The target was a DUF3263 domain-containing protein from Gordonia, possibly just one domain of it. The site was a mostly helical stretch near its C-terminus, where arginines lie beside a tryptophan and a leucine.

Target sequence: MTAIRARRGSPVRSAEPDALVEYEAAWYRHGGGADLDIWDRFGLSPREYFAHVLGALDTHGGHLQPATVAGIRSVARRRLWLAS

The binder was a 126-residue nanobody, with the starting sequence: QVQLQESGGGLVQAGGSLTLSCAVSGLISSFLIVGWFRQAPGKEREFVAAIDLIKGILYYTDSVKGRFTISRDNAKNTVFLQMNSLKPEDTAVYYCAAFLEYIDEDTGEPEDEEYWGQGTQVTVSS

Computed backbone of the complex, before any changes:
């Protein structure tokens, strides 16, 4: 067992709106952040994460191109449906 | 009207295989995603696998990765779920489901629709 596995025993990162928007901006073209990566980074289930992404886009997505915001929103809605 | 028809369910022994099919009919301007959910007795319905029909991205729940494969036949509007190495835990009613999303150009509001089949029983005996 490595130190990395010990750090995965509980949520270790804050789910700040800016951090969620930035992370999903990097991954929406690939279907969105992967479940295990989302858990490792933010301590959130996919349902929680993509719901928070939608909320964060409204308040923290202003610096992104409109097409990027729309893409992130579409992926988040699809992933929420899959997690429902 | 859009309709989803599942087929291919049945009784199979553990370790066996089944292929489920979902035939999509009716007028669709675009489906974004089609997939499979399952519900075992006494449990909530859970996601199994889905395919993004625009980009071809595949999604699987962790418990089926490496055992189940989702695919499509574009010419026949059919989505398949190949289930290998079946376990008793896979016993459930399997539902095909489809999700459409579009943005209303006047309001900017997302509009969505979802469609569900009637389900097909998969029973895996030990």
């Amino acid at each position: 067992m490595t130190a990395i596995r010990a750090r995965r025993g509980s949520p270790v990162r804050s789910a700040e709106p800016d951090a969620l928007v930035e992370y999903e901006a990097a991954w929406y073209r690939h279907g969105g952040g992967a479940d295990l990566d989302i858990w490792d980074r933010f301590g959130l289930s996919p349902r929680e994460y993509f719901a928070h992404v939608l909320g964060a886009l409204d308040t923290h997505g202003g610096h992104l191109q409109p097409a990027t915001v729309a893409g992130i929103r579409s992926v988040a809605r699809r992933r929420l449906w899959l997690a429902s | 009207q859009v309709q989803l028809q599942e087929s291919g369910g049945g009784l199979v022994q553990a370790g066996g295989s089944l292929t489920l099919s979902c035939a999509v009919s009716g007028l669709i301007s675009s489906f974004l995603i089609v997939g499979w959910f399952r519900q075992a007795p006494g449990k909530e319905r859970e996601f199994v696998a889905a395919i993004d029909l625009i980009k071809g991205i595949l999604y699987y729940t962790d418990s089926v990765k490496g055992r189940f494969t989702i695919s499509r036949d574009n010419a026949k509007n059919t989505v398949f779920l190949q289930m290998n190495s079946l376990k008793p835990e896979d016993t459930a009613v399997y539902y095909c489901a489809a999700f459409l999303e579009y943005i209303d150009e006047d309001t900017g509001e997302p509009e969505d629709e979802e469609y569900w089949g009637q389900g097909t029983q998969v029973t895996v005996s030990s």

Every structure and outcome here reflects how a predictive model saw the interface, and none was measured at the bench. Numbering is sequential along each chain, without an antibody scheme. Edits were always made to the nanobody, on the best design so far, called the incumbent.

The first candidate put phenylalanine in place of Asp52, threonine in place of Ile57 and isoleucine in place of Tyr59, all in CDR2, plus lysine in place of CDR3's Phe99. It was computed to be highly unfavorable, and no reliable pose emerged. Asp52 had formed a salt bridge with the target's Arg78, and Phe99 had rested against target Arg78 and Trp81. Trading an acid away and adding a positive charge plausibly clashed with this arginine-rich surface.

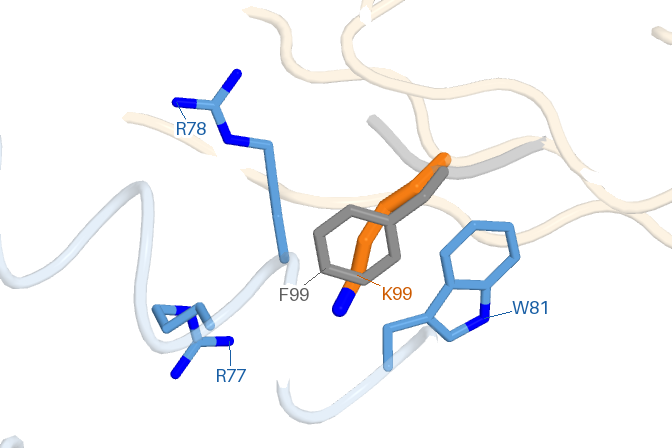
Lysine (orange) in place of Phe99 (gray), overlaid on the earlier pose, with target Arg77, Arg78 and Trp81 in blue. Throughout, dashed lines are the polar contacts of just the one model drawn; only those that persist from model to model count as bonds in the text.

Methionine in place of Ile57, with arginine in place of CDR3's Asp112, was expected to give a much weaker binder. Ile57 had touched the target's His30, while Asp112 had paired with its Arg77. The model could not place this candidate, perhaps because the charge reversal turned attraction into repulsion.

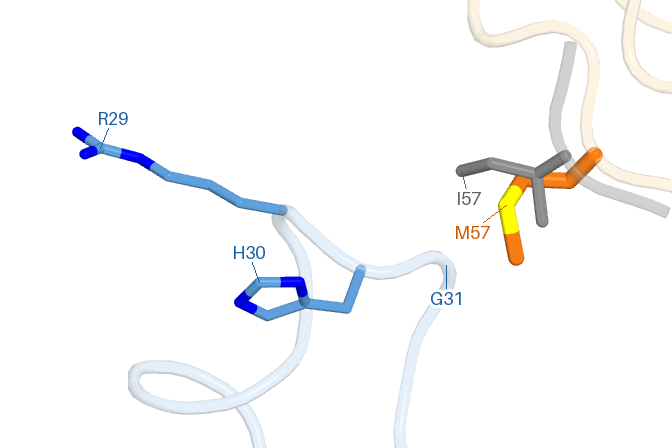
Methionine in place of Ile57, with target Arg29, His30 and Gly31.

Next came threonine in place of CDR1's Ile33, histidine in place of Asp52, phenylalanine in place of Tyr59 and arginine in place of CDR3's Glu101. This candidate was far less likely to bind, by the model, and had no dependable pose. Ile33 had covered target Trp81 and Leu82, Tyr59 had hydrogen-bonded to the backbone of target Gly31, and Glu101 had engaged target Ser74 and Arg77. Both hydrophobic cover and charge pairing may have suffered.

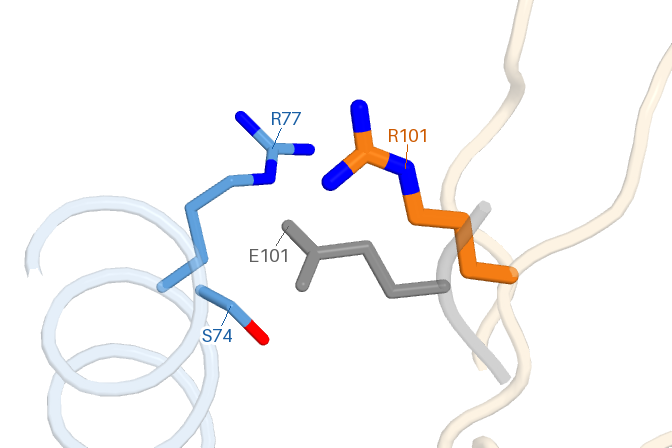
Arginine in place of Glu101, overlaid on the earlier pose, with target Ser74 and Arg77.

Alanine in place of CDR1's Leu32 and serine in place of CDR2's Ile54 were predicted to be advantageous, and this candidate became the incumbent. Leu32 had leaned on the target's Arg78, whereas Ile54 had no consistent partner; both smaller replacements only grazed that arginine. The binder's Glu101 switched its salt bridge from Arg77 to Arg78, and its Asp112 settled against Arg77. Trimming bulk may have let each arginine pair with its own acid.

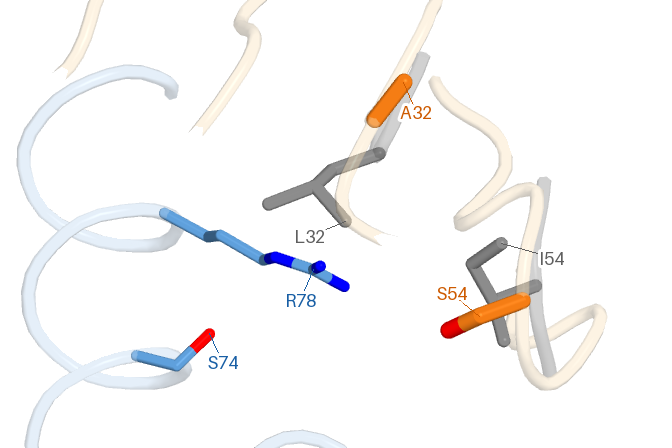
Alanine in place of Leu32 and serine in place of Ile54, with target Ser74 and Arg78.

Tyrosine in place of CDR1's Phe31, phenylalanine in place of Ile57, arginine in place of Tyr59 and serine in place of Glu101 were together expected to hurt badly. The pose became uncertain. Serine could not reproduce Glu101's salt bridge to target Arg78, and the new arginine put a positive charge where Tyr59 had met target Arg79 and Leu82.

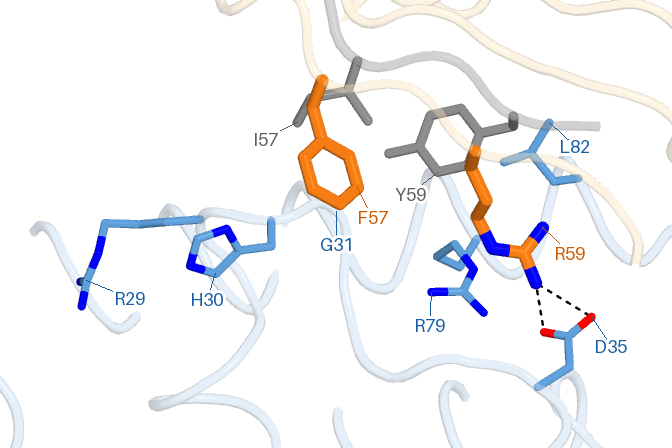
Arginine in place of Tyr59 and phenylalanine in place of Ile57, with target Arg29, His30, Gly31, Asp35, Arg79 and Leu82.

Asparagine in place of Asp52, with phenylalanine in place of CDR3's Ala97, was computed to be strongly unfavorable, leaving no trustworthy complex. Asparagine lacked the charge that had paired with target Arg78. Ala97 already touched target Trp81, so a ring there may have crowded the tryptophan out.

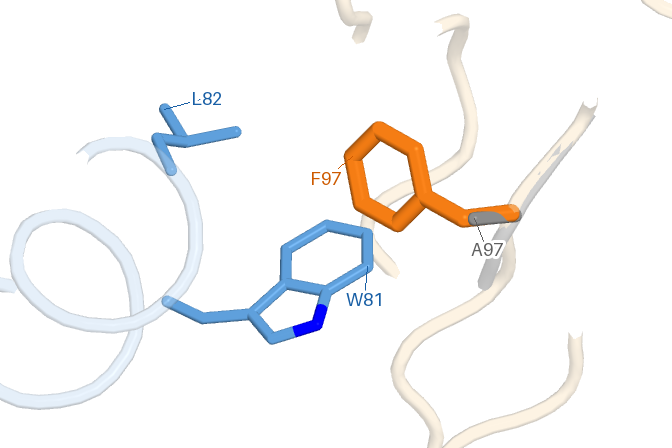
Phenylalanine in place of Ala97, overlaid on the earlier pose, with target Trp81 and Leu82.

Another candidate combined phenylalanine in place of Ile33, histidine in place of Asp52, tyrosine in place of Phe99 and glutamine in place of CDR3's Glu114. It was predicted to be very damaging and could not be docked with confidence. Ile33, Phe99 and Glu114 had all contacted the target's Trp81, the glutamate through a hydrogen bond. Added bulk around that ring, or the loss of acidic side chains, could have been responsible.

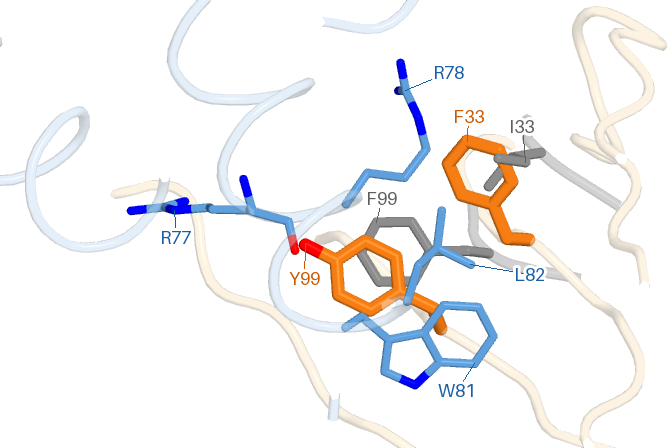
Tyrosine in place of Phe99 and phenylalanine in place of Ile33, with target Arg77, Arg78, Trp81 and Leu82.

Within CDR3, threonine in place of Ala98, leucine in place of Glu109, tryptophan in place of Pro110 and aspartate in place of Glu114 were expected to make a stronger binder, which became the incumbent. Glu109 had lacked a steady partner, but leucine reached the target's Ala67 and Ala70, small nonpolar residues suited to a greasy neighbor. Trp110 brushed target Ala70 and Ser74. Asp114 lay against target Trp81 without the former hydrogen bond, and position 98 stayed peripheral.

The pose also shifted. Framework Phe37 met the target's Ser84, and framework Phe47 made a backbone-to-backbone hydrogen bond with it, while CDR2 lost contacts, including Asp52's salt bridge. No single edit could be credited.

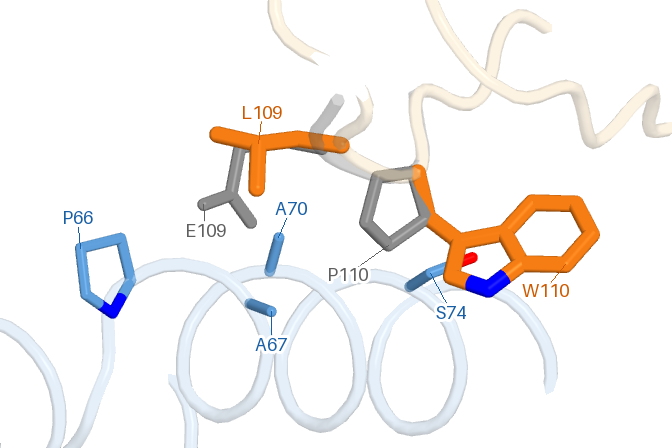
Leucine in place of Glu109 and tryptophan in place of Pro110, the old binder overlaid on the new pose, with target Pro66, Ala67, Ala70 and Ser74.

Leucine in place of Ile33, with glycine in place of CDR2's Ala50, was expected to hurt. Leucine kept contact with target Arg78 and Trp81 and added Leu82, while glycine gave up alanine's light touch on the latter two. The pose moved, restoring Asp52's salt bridge but losing the contacts with target Ser84 and Ala67. Those outer contacts may have been worth more than the bridge.

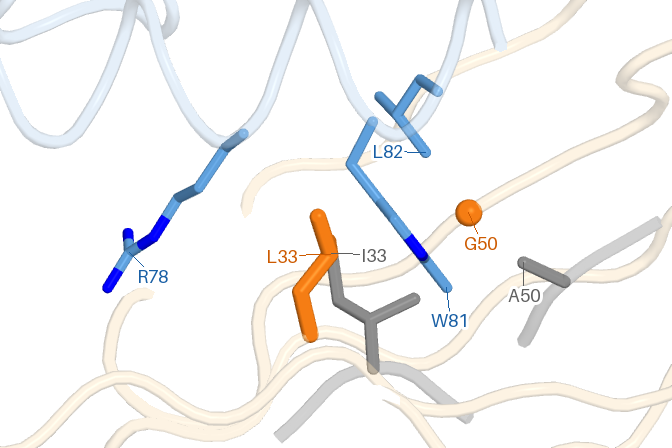
Leucine in place of Ile33 and glycine in place of Ala50, with target Arg78, Trp81 and Leu82.

With tyrosine in place of Thr98 and proline in place of Asp112, the nanobody was much less likely to bind, by the model. Tyrosine, like threonine, only skimmed target Trp81. Proline abandoned target Arg77 and may have constrained the loop. The pose shifted away from target Ser84, and again regaining Asp52's salt bridge did not compensate.

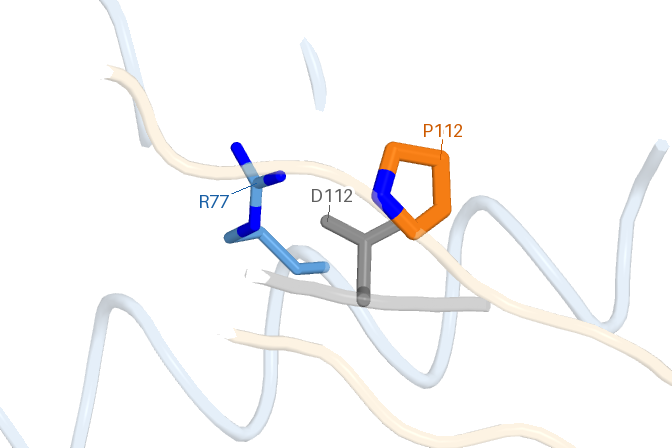
Proline in place of Asp112, the old binder overlaid on the new pose, with target Arg77.

Valine in place of CDR1's Gly35 and alanine in place of Asp112 were predicted to be severely damaging, and no convincing pose remained. Gly35 had sat at the edge of target Trp81, possibly with no room for a side chain. Alanine offered target Arg77 neither a charge nor a side-chain hydrogen bond.

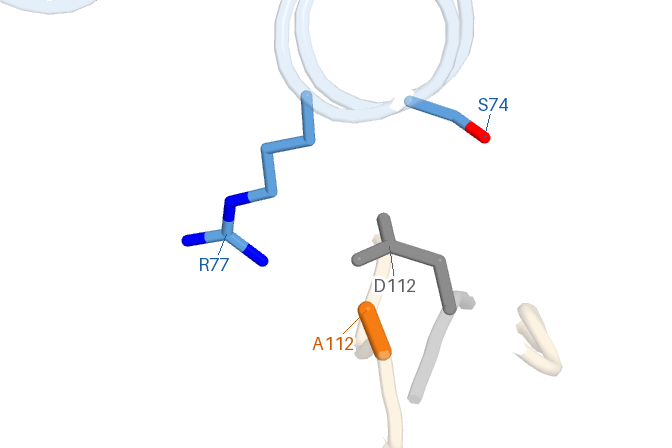
Alanine in place of Asp112, overlaid on the earlier pose, with target Ser74 and Arg77.

Leucine in place of Ile33, aspartate in place of Phe99, proline in place of Trp110 and threonine in place of Asp112 were computed to be very unfavorable. The model found no reliable arrangement. Phe99 had spanned target Arg77, Arg78 and Trp81, and losing that broad ring was a plausible cause, though the other edits clouded the picture.

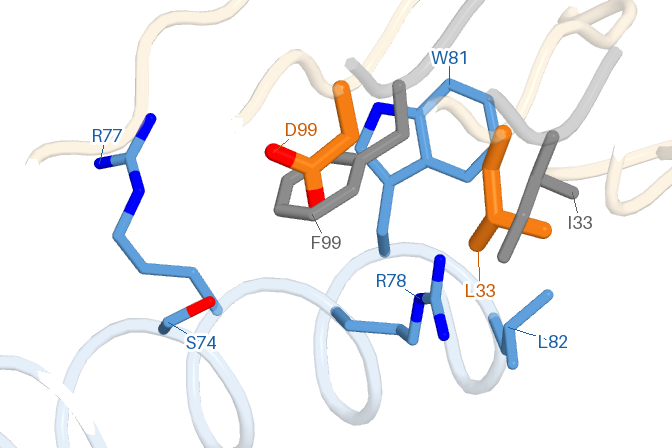
Aspartate in place of Phe99 and leucine in place of Ile33, with target Ser74, Arg77, Arg78, Trp81 and Leu82.

A far weaker binder was expected from lysine in place of Ile33 and asparagine in place of Asp112. Its pose was unresolved. Lysine brought a positive charge to a hydrophobic position beside target Arg78 and Trp81, while asparagine removed the charge facing target Arg77.

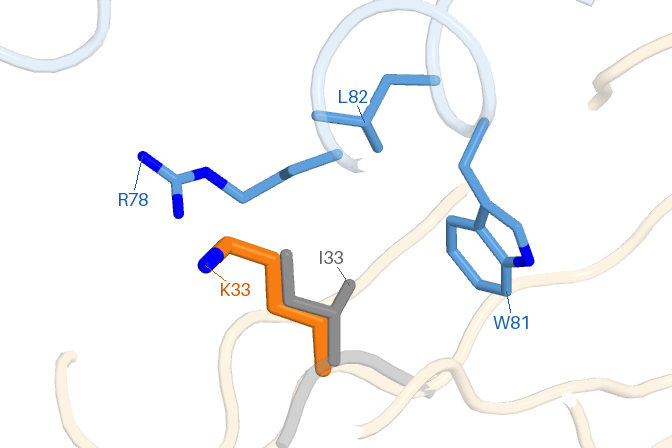
Lysine in place of Ile33, overlaid on the earlier pose, with target Arg78, Trp81 and Leu82.

Alanine in place of Thr98, with aspartate in place of Phe99, was expected to hurt greatly and yielded no credible complex. Alanine had occupied position 98 in earlier incumbents, so suspicion fell on the aspartate. Even beside the target's arginines, a short acid apparently could not stand in for a ring.

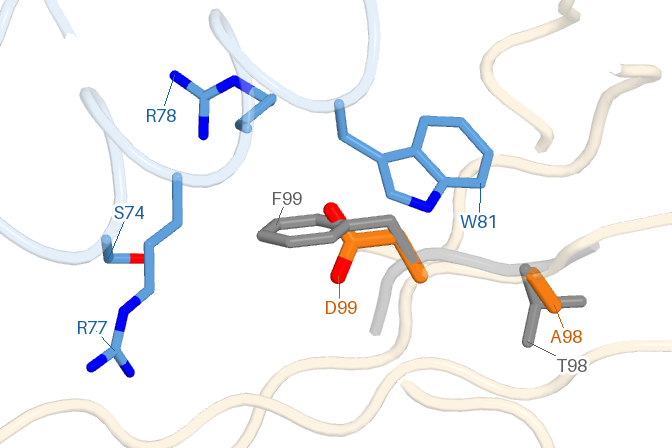
Aspartate in place of Phe99 and alanine in place of Thr98, overlaid on the earlier pose, with target Ser74, Arg77, Arg78 and Trp81.

Asparagine in place of Tyr59 and lysine in place of Phe99 were computed to be deeply unfavorable, with no settled pose. Tyr59 had rested on target Leu82 and Phe99 on target Trp81, so both hydrophobic partners probably lost aromatic cover.

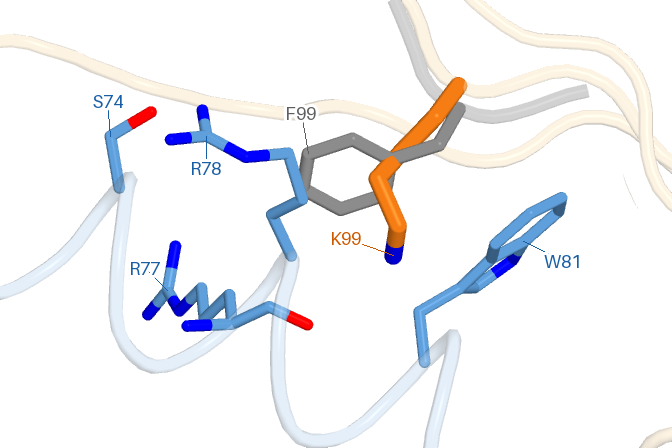
Lysine in place of Phe99, overlaid on the earlier pose, with target Ser74, Arg77, Arg78 and Trp81.

Leucine in place of Ile33, paired with tyrosine in place of Ala97, was predicted to be highly damaging, and the model could not seat the binder. Leucine had allowed a pose before, which suggested that a large ring at position 97 obstructed the target's Trp81.

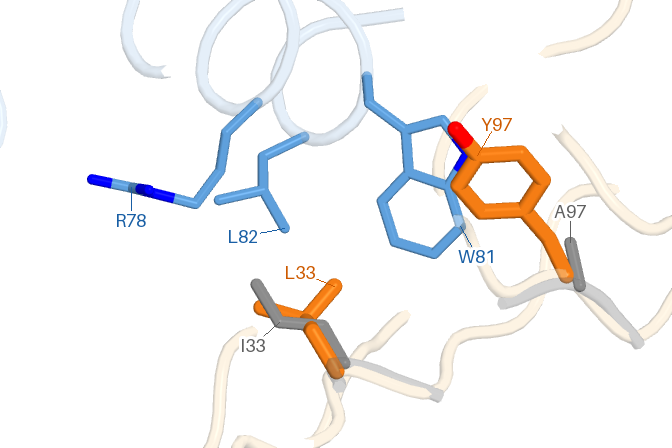
Leucine in place of Ile33 and tyrosine in place of Ala97, overlaid on the earlier pose, with target Arg78, Trp81 and Leu82.

Threonine in place of Asp112 and aspartate in place of CDR3's Glu113 made a candidate more likely to bind, by the model, and it became the incumbent. Threonine exchanged the salt bridge with target Arg77 for a hydrogen bond and nestled against both Arg77 and Ser74. Position 113 stayed off the interface. The binder's Trp110 settled onto target Ala70, although Phe37 left target Ser84 and Asp114 left target Trp81. A snug polar fit evidently could replace a charge here, so threonine's earlier poor showing probably came from its companion edits.

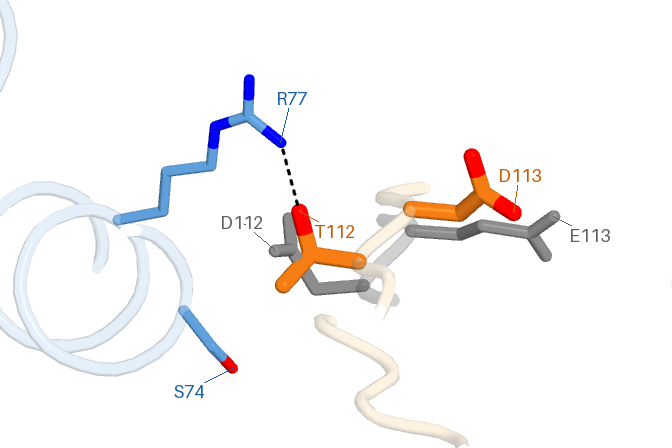
Threonine in place of Asp112 and aspartate in place of Glu113, with target Ser74 and Arg77.

Glutamate in place of Gly35 and phenylalanine in place of Leu109 were expected to give a much weaker binder, for which no firm pose was found. Glutamate may have forced bulk and charge against target Trp81. Phenylalanine may also have fitted poorly where leucine had met target Pro66 and Ala67.

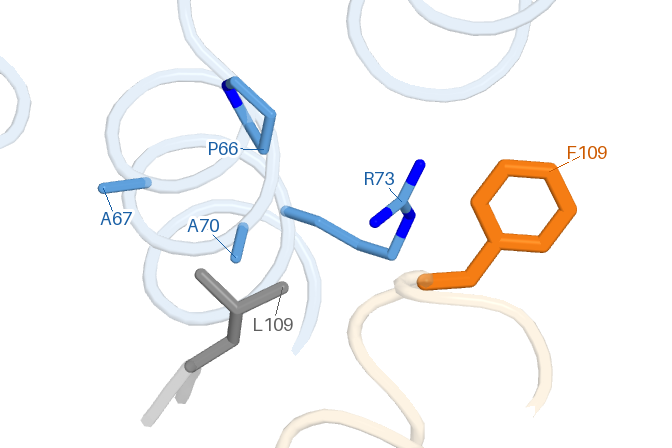
Phenylalanine in place of Leu109, overlaid on the earlier pose, with target Pro66, Ala67, Ala70 and Arg73.

The best design overall carried Ala32, Ser54, Thr98, Leu109, Trp110, Thr112, Asp113 and Asp114. It was computed to be far more favorable than the start, with a moderately confident interface.

Final sequence: QVQLQESGGGLVQAGGSLTLSCAVSGLISSFAIVGWFRQAPGKEREFVAAIDLSKGILYYTDSVKGRFTISRDNAKNTVFLQMNSLKPEDTAVYYCATFLEYIDEDTGLWETDDYWGQGTQVTVSS

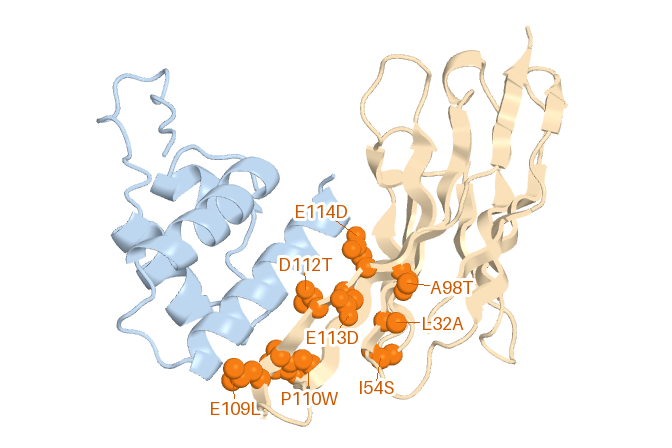
The whole final complex, with the target pale blue, the binder pale orange and side chains differing from the start as orange spheres.

The predictions favored a hydrophobic cradle for the target's Trp81 and Leu82, built from the binder's Ile33, Phe37, Phe47, Tyr59 and Phe99, with Gly35 and Ala97 kept small. They favored an acid at binder position 101 for target Ser74 and Arg78, and a compact hydrogen-bonding residue, threonine, at 112 for target Arg77. The interface extended through the binder's Leu109 and Trp110 onto target Pro66, Ala67 and Ala70, and through Phe47's backbone to target Ser84. With edits always tested in groups, these preferences remained inferences. The changes to avoid, by the model, were positive charges near the target's arginines, charge of either sign at binder position 99, and extra bulk around the target's Trp81.